# Tuning a minibinder against a bacterial Roadblock/LAMTOR2 domain protein

Target sequence: MIPMNERSGSQKMIILSEEQFLEISALITSLKGKLNSRLVIFGDMDGQLIAKNGEIPGLDVTVFTALTASDFSATKEMARMVGSQNEFKLHYHEGSHQHLYVAAVGTQFFLAVIFDPSVTLGMVRIFTKKTLEKIDKILETQPVEEAQITQMIDSEFKSFVKDDLNKILG

Starting binder sequence: QSNEDIYISYLAKQLLKAALKYIEENYGEKKPKVDVKKLKKKIEEYEKALEGDLTIQEKAKTIAKILTLVAVYKIFN

Predicted complex (target, then binder):
């Protein structure tokens, strides 16, 4: 059939600049402070941790971020089945001691808030929504170019990839 | 575990993904011979460079080069 269409158009990657990272980190810090939540995580849908504020003893934030991204991926088909296109934008998990509120940010990122019952869900929804709107504006400065290597990479890294690897792989 | 270190790791992984995509596109079905001595020498050079006073982007690029070379060794050797 169609043997090789698995590389769908060189998946466009949004990569945060240092300036965007610093702005988002400040927003995460502000959100955590306003809510008095335990932990706020910003990650991507590939499961990469990008920034956090706060901590929960014994919680591996890197693993948690990967699992959160997997939760979005696992529920895509469910969202399609109920007519919510290809995603649920918000996930709320109520636990015995801690609660988890996760919101998609665009198509490639998420924001997760871990909080205890001293914080109401209503406050989490309100302040998280305001934070998401600000993050969306920061992300609108992303380049529209799809070049995988050239979008993120200066001439030095291109030289490594093309020249140094060719010498090693001779 | 500062947010700066977290961001450096994130950026290095994005650069690694781009490098691995290039490798797959240009060497994926080949069976190139790996010059292990050159590969190890380059890794050592990049590890030494990490001891220097590097910017965030320089650290991420250097880490990505190391990770790429480790992956090349595992894939083709």
């Amino acid at each position: 059939m169609i043997p090789m269409n698995e590389r769908s158009g060189s998946q466009k990657m949004i990569i945060l600049s240092e300036e965007q990272f610093l702005e988002i980190s400040a927003l995460i810090t502000s959100l955590k402070g306003k809510l008095n939540s335990r932990l706020v995580i910003f990650g991507d849908m590939d499961g990469q941790l990008i920034a956090k504020n706060g901590e929960i003893p014994g919680l591996d934030v890197t693993v948690f971020t990967a699992l959160t991204a997997s939760d979005f991926s696992a529920t895509k088909e469910m969202a399609r089945m109920v007519g919510s296109q290809n995603e649920f934008k918000l996930h709320y998990h109520e636990g015995s001691h801690q609660h988890l509120y996760v919101a998609a940010v665009g198509t490639q990122f998420f924001l997760a808030v871990i909080f205890d019952p001293s914080v109401t869900l209503g406050m989490v929804r309100i302040f998280t929504k305001k934070t998401l709107e600000k993050i969306d504006k920061i992300l609108e400065t992303q380049p529209v170019e799809e070049a995988q290597i050239t979008q993120m990479i200066d001439s030095e890294f291109k030289s490594f990839v093309k020249d140094d690897l060719n010498k090693i792989l001779g | 575990q500062s947010n700066e270190d977290i961001y450096i790791s994130y950026l290095a992984k994005q650069l690694l993904k781009a490098a691995l995509k290039y490798i797959e596109e240009n060497y994926g079905e080949k069976k190139p011979k790996v010059d292990v001595k050159k590969l190890k020498k380059k890794i050592e050079e990049y590890e030494k460079a990490l001891e220097g006073d590097l910017t965030i982007q320089e650290k991420a690029k250097t880490i990505a080069k190391i990770l790429t070379l480790v992956a090349v060794y595992k894939i083709f050797n």

The site has two parts. Binder helix 1 lies against the target's N-terminal segment around F21 and its strands at Q48 to K52, while all three binder helices meet the target's C-terminal helical stretch, including F157, F160, L165 and L169.

Every structure and effect here is computed rather than measured. Each mutant carries substitutions in the binder and is compared with the template, the best design so far.

## Helices 1 and 3

Binding after Y22M and A64G is predicted to be better than that of the starting design. In helix 1, methionine keeps tyrosine's contact with target V161 and trades K162 for F157, which position 64 in helix 3 stops touching. A flexible, nonpolar chain may suit this patch. Both substitutions enter the template.

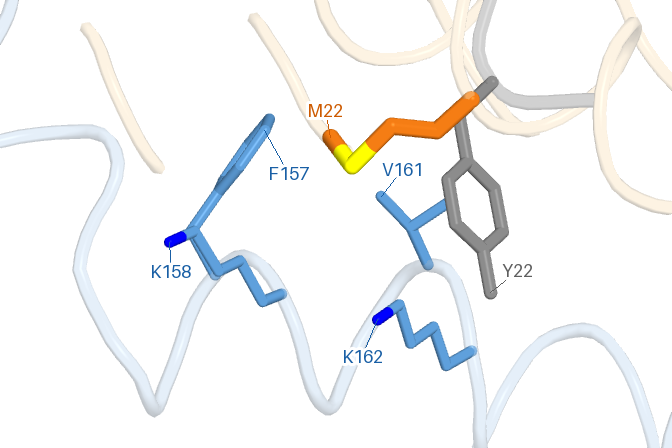
Y22M beside target F157, K158, V161 and K162, with the old side chain gray, the new one orange and target residues blue. Throughout, dashed lines are the polar contacts of just the one model drawn; the text follows the consensus of the predictions, so the two can differ.

For binding, Y7N with K61F is predicted to be strongly detrimental. Asparagine in helix 1 still touches target F21 but loses tyrosine's hydrogen bonds to Q148 and the L16 and E18 backbone. In helix 3, phenylalanine exchanges salt bridges with target D154 and E156 for contact with I153 and E156. Either change could be responsible.

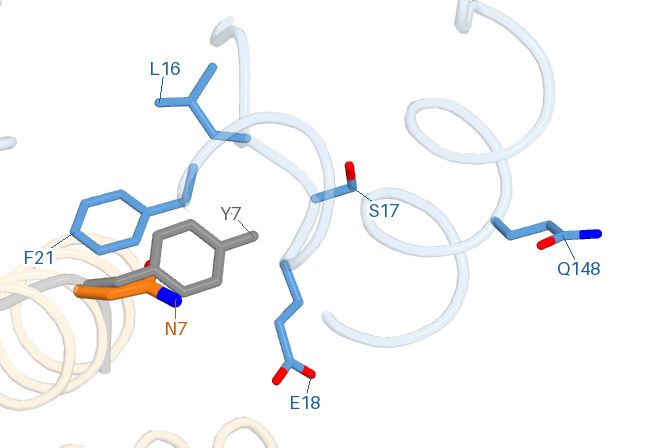
Y7N with target L16, S17, E18, F21 and Q148.

Under A19G and Q57E, the modelled interface becomes weaker. Glycine only grazes target F157, where alanine sat against it, and may loosen helix 1. The new glutamate in helix 3 loses target Q148 and lies near E18, a possible source of repulsion.

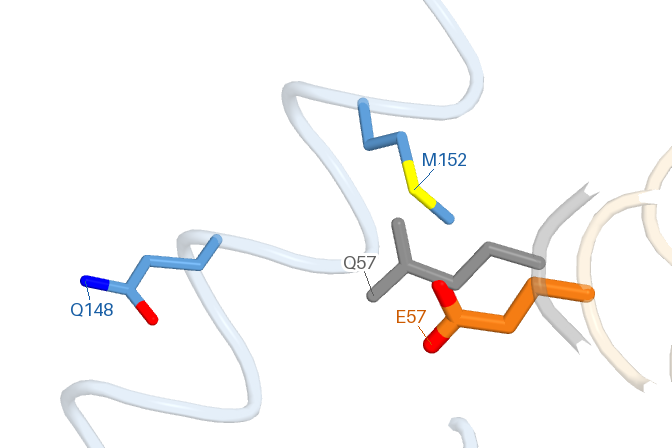
Q57E with target Q148 and M152.

The computed effect of N3T and L11V, both in helix 1, is detrimental. Threonine keeps target F21 but loses A51 and the hydrogen bond to the K52 backbone. Valine's firmer contact with target M152 apparently does not compensate.

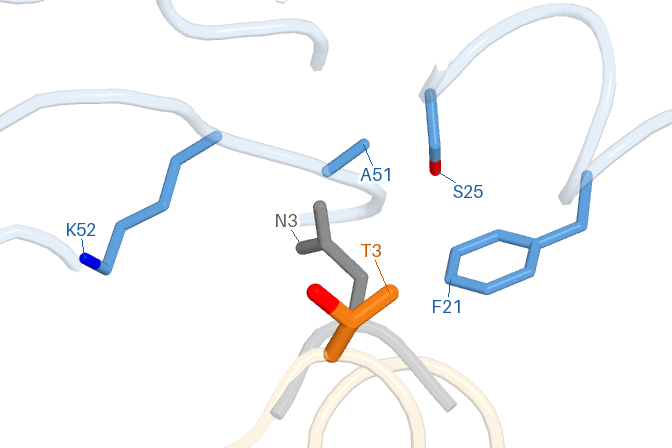
N3T with target F21, S25, A51 and K52.

Relative to the template, Y7A and K61R make the predicted interaction weaker. Arginine preserves the salt bridges to target D154 and E156, whereas alanine retains only F21 among tyrosine's partners. Suspicion therefore falls on position 7.

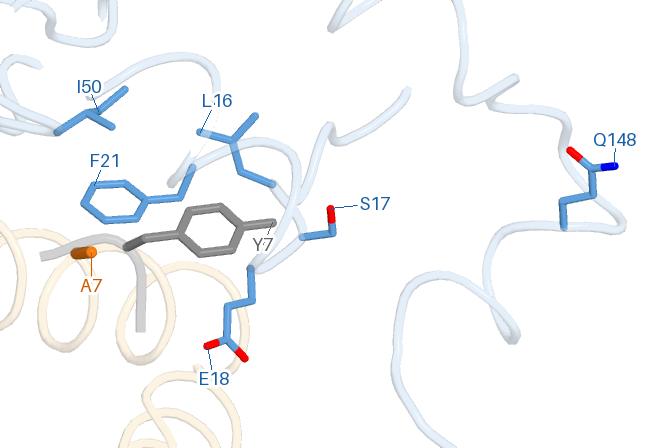
Y7A with target L16, S17, E18, F21, I50 and Q148.

## The loop and neighboring helices

Binding after D35E and Y46W is expected to be far worse than the template's. The loop glutamate keeps the backbone hydrogen bond to target I168, and tryptophan in helix 2 still meets F160. Binder Y10 loses target I15, but the contacts do not explain so large a drop.

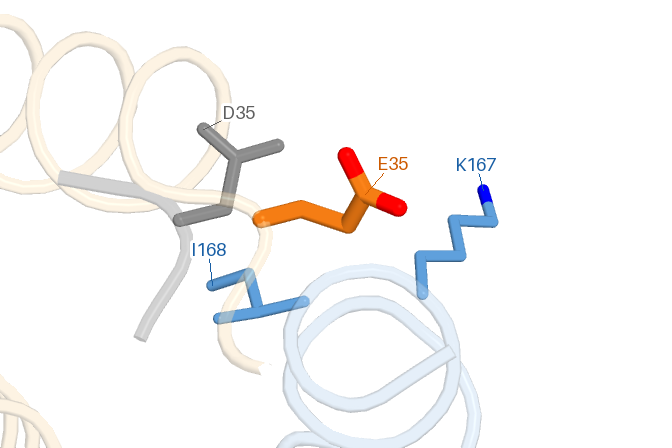
D35E with target K167 and I168.

For binding, Q14N with N26Q is predicted to be beneficial. Both adjust the reach of an amide in helix 1. The shorter N14 keeps target I15 and releases I149, while the longer Q26 gains a hydrogen bond to the target K162 backbone, a plausible contribution. The template takes both.

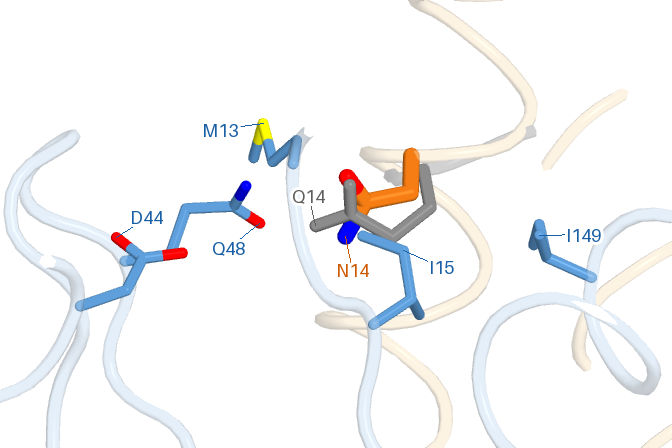
Q14N with target M13, I15, D44, Q48 and I149.

Under A19K and K38H, the modelled interface weakens. Lysine adds a salt bridge to target E156 and contact with F160, and histidine in helix 2 engages K167 and I168 more fully. However, binder L15 loses target I149 and F157, and binder A18 loses I153, so the long lysine may crowd its neighbors.

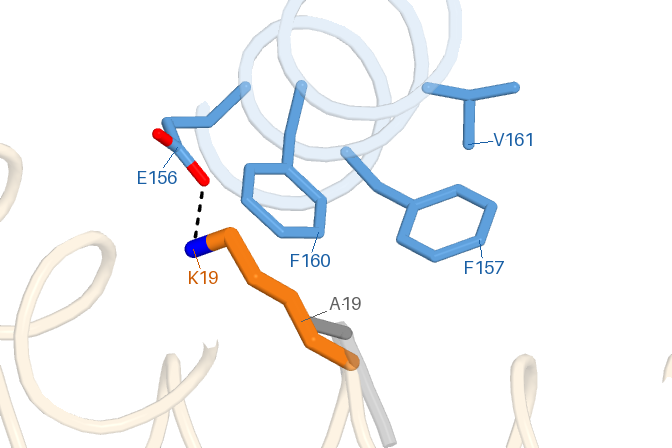
A19K with target E156, F157, F160 and V161.

## Around target M152 and F21

The computed effect of S9N and Q57K is neutral, and the template stays. Position 9 in helix 1 has no lasting target contact either way, while lysine keeps target M152 and adds Q148 without evident benefit.

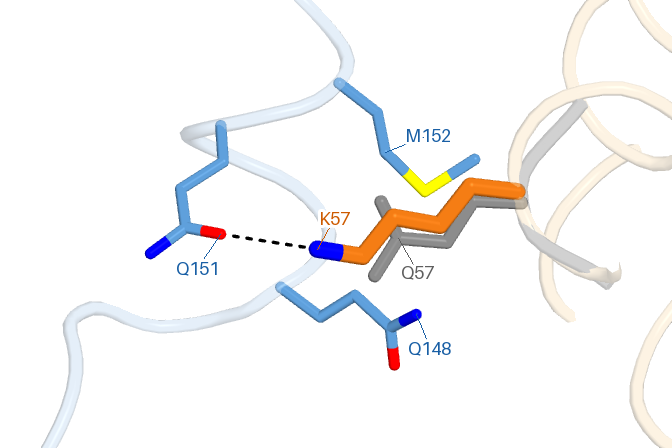
Q57K with target Q148, Q151 and M152.

Relative to the template, L15S and K61F make the predicted interaction stronger. Serine in helix 1 withdraws from target I149 and M152 but keeps F157. Phenylalanine gives up the salt bridges and lies against target M152, I153, E156 and F157, a largely hydrophobic surface. K61F fared poorly alongside Y7N, so it may need Y7 intact, the room serine leaves, or both. This mutant becomes the template.

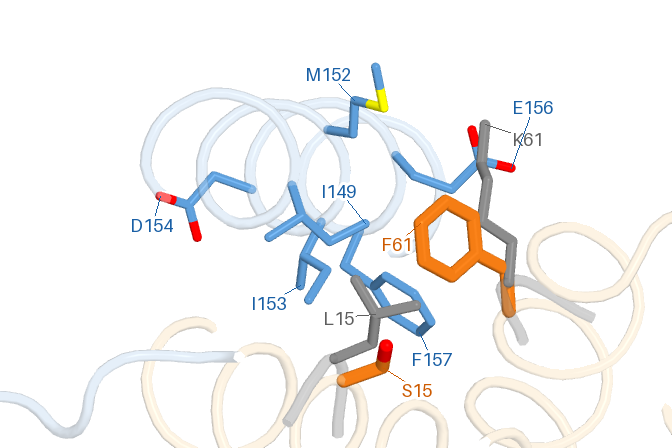
K61F and L15S with target I149, M152, I153, D154, E156 and F157.

Binding after N3K and F76L is predicted to be worse than the template's. Lysine loses target A51 and the K52 backbone hydrogen bond, merely brushing F21 and T29. In helix 3, leucine scarcely reaches target L169, which phenylalanine covered. Both ends of the interface seem to loosen.

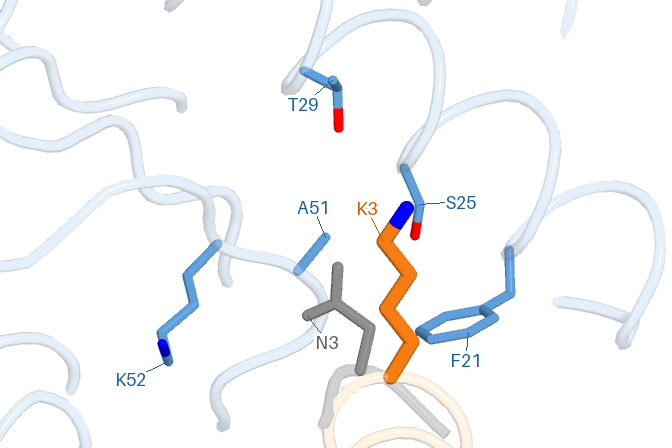
N3K with target F21, S25, T29, A51 and K52.

## The patch around target F157

For binding, F61W with K65Y is predicted to be strongly detrimental. Tryptophan loses target I153 and F157, perhaps because it is too bulky to sit as phenylalanine does. Tyrosine, a turn along helix 3, reduces the salt bridge with target E156 to a hydrogen bond.

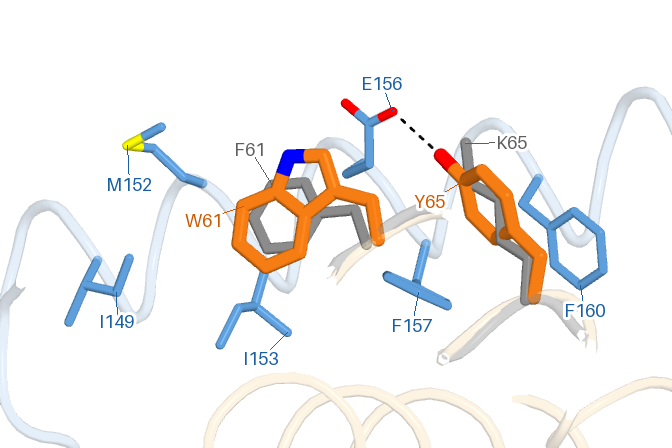
F61W and K65Y with target I149, M152, I153, E156, F157 and F160.

Under M22Y and E45K, the modelled interface becomes much weaker. Tyrosine gains target L165 but loses D154 and K158, and binder Q26 and Y27 lose their hydrogen bonds to target N166. Position 45 in helix 2 makes no consistent contact, so the rigid ring is the likelier cause.

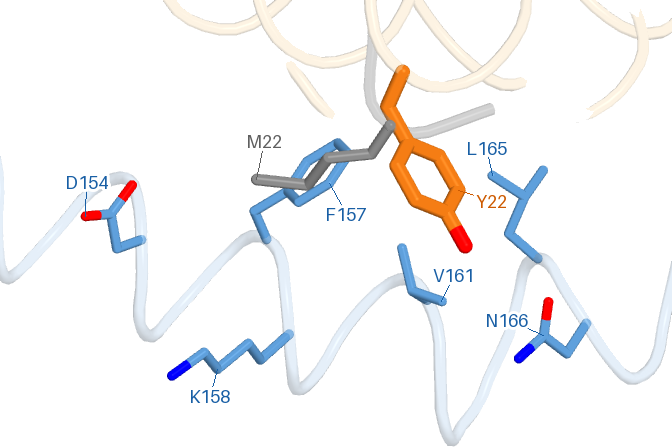
M22Y with target D154, F157, K158, V161, L165 and N166.

## Across the interface

The computed effect of Y7F and I56L is detrimental. Leucine in helix 3 touches target E18 as isoleucine does. Phenylalanine keeps the ring contacts with target S17, E18 and F21 but cannot hydrogen-bond to the L16 and E18 backbone, suggesting that the hydroxyl matters.

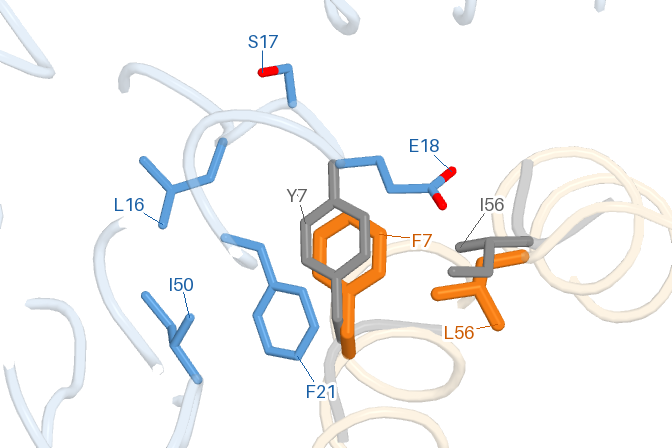
Y7F and I56L with target L16, S17, E18, F21 and I50.

Relative to the template, M22Y and F61K make the predicted interaction much weaker. Both restore starting residues. Tyrosine shifts from target D154, F157 and K158 toward K162, while lysine only skims F157 and does not recover its salt bridges. The patch is probably left poorly covered.

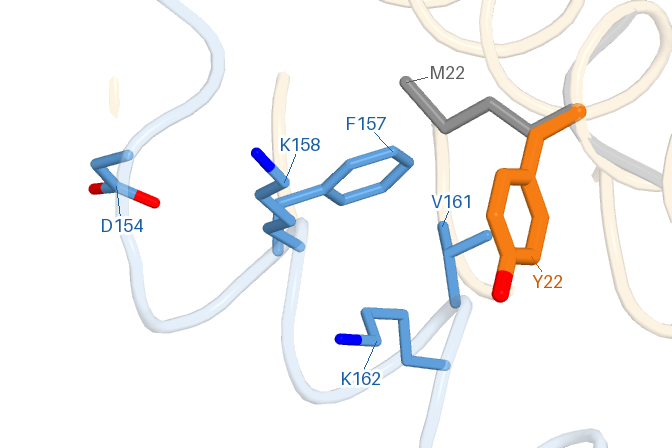
M22Y with target D154, F157, K158, V161 and K162.

Binding after E4F and V72T is expected to be on par with the template's, so neither is kept. Phenylalanine in helix 1 adds contact with target F21 and L22, and threonine in helix 3 meets L165 and L169 as the similarly shaped valine does. Both may be tolerated, or their effects may cancel.

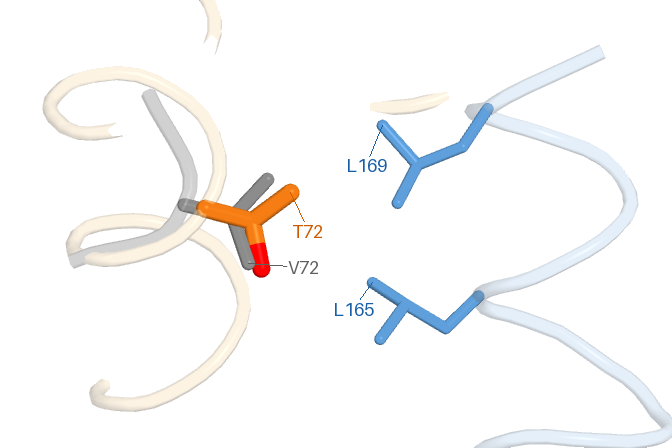
V72T with target L165 and L169.

For binding, A19L with F61P is predicted to be strongly detrimental. Leucine keeps target F157 and adds F160, but proline loses M152 and I153 and hardly reaches E156 or F157. It may also distort helix 3.

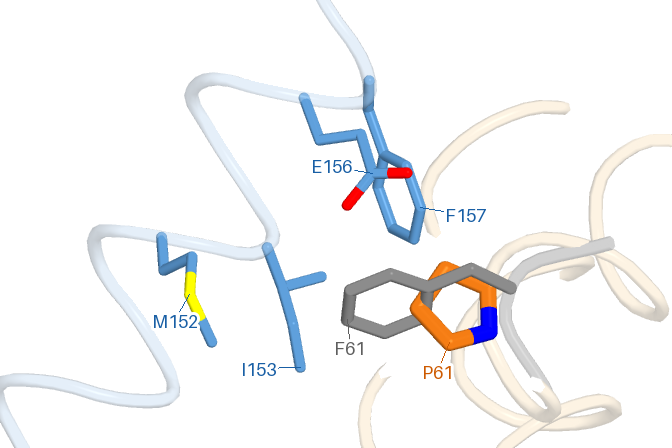
F61P with target M152, I153, E156 and F157.

Under V34W and F61A, the modelled interface becomes much weaker. Alanine holds none of phenylalanine's contacts. In the loop, tryptophan trades target L169 for L165 and I168, while binder V72 loses L165 and L169. A vacancy at 61 and crowding near 34 could both contribute.

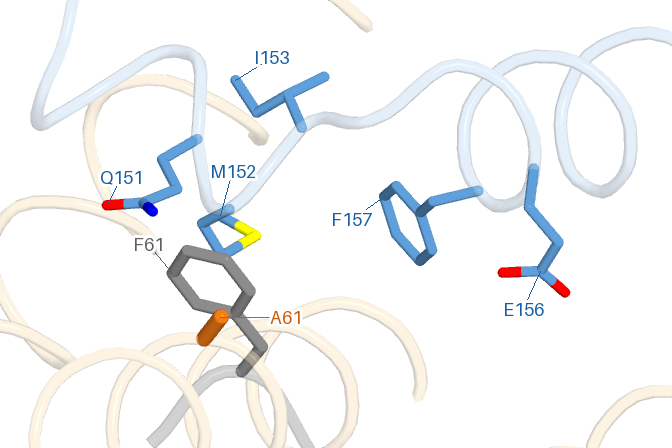
F61A with target Q151, M152, I153, E156 and F157.

## What the target wants

The best design carries Q14N, L15S, Y22M, N26Q, K61F and A64G. Its interface is modelled with confidence, and it is predicted to bind far better than the starting design.

Final binder sequence: QSNEDIYISYLAKNSLKAALKMIEEQYGEKKPKVDVKKLKKKIEEYEKALEGDLTIQEKAFTIGKILTLVAVYKIFN

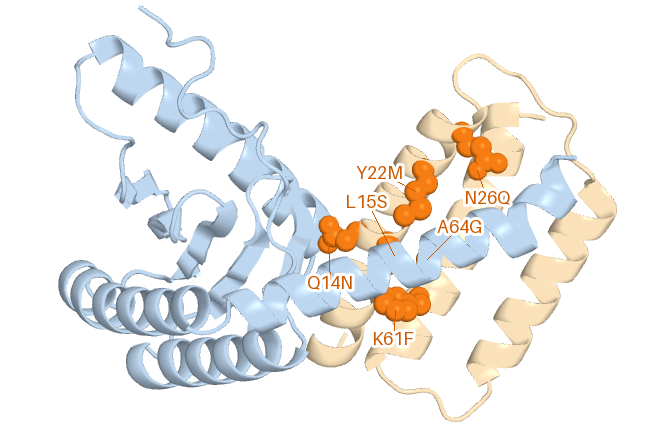
The whole final complex, with the target pale blue, the binder pale orange and the side chains that differ from the start as orange spheres.

Because substitutions come in pairs, preferences at single positions are inferences. At the start of helix 1, the predictions favor binder N3 and Y7, side chains that can hydrogen-bond to the target's backbone while lying against its F21. Amides also suit binder positions 14 and 26, which in the final model bond to target Q48 and N166.

Around target F157, the predictions favor phenylalanine at binder position 61 together with serine at 15, flexible methionine at 22, and small residues at 19 and 64. Binder K17, K42 and K65 supply positive charges for target D46, D164 and E156. Binder Y46 meets target F160, while V34 and F76 cover target L169.

The predictions argue against removing the hydroxyl at binder position 7, returning tyrosine to 22, replacing F61 or A19, or placing an acid at 57. Extra bulk also deserves caution: every mutant that introduces tryptophan is predicted to bind much more weakly.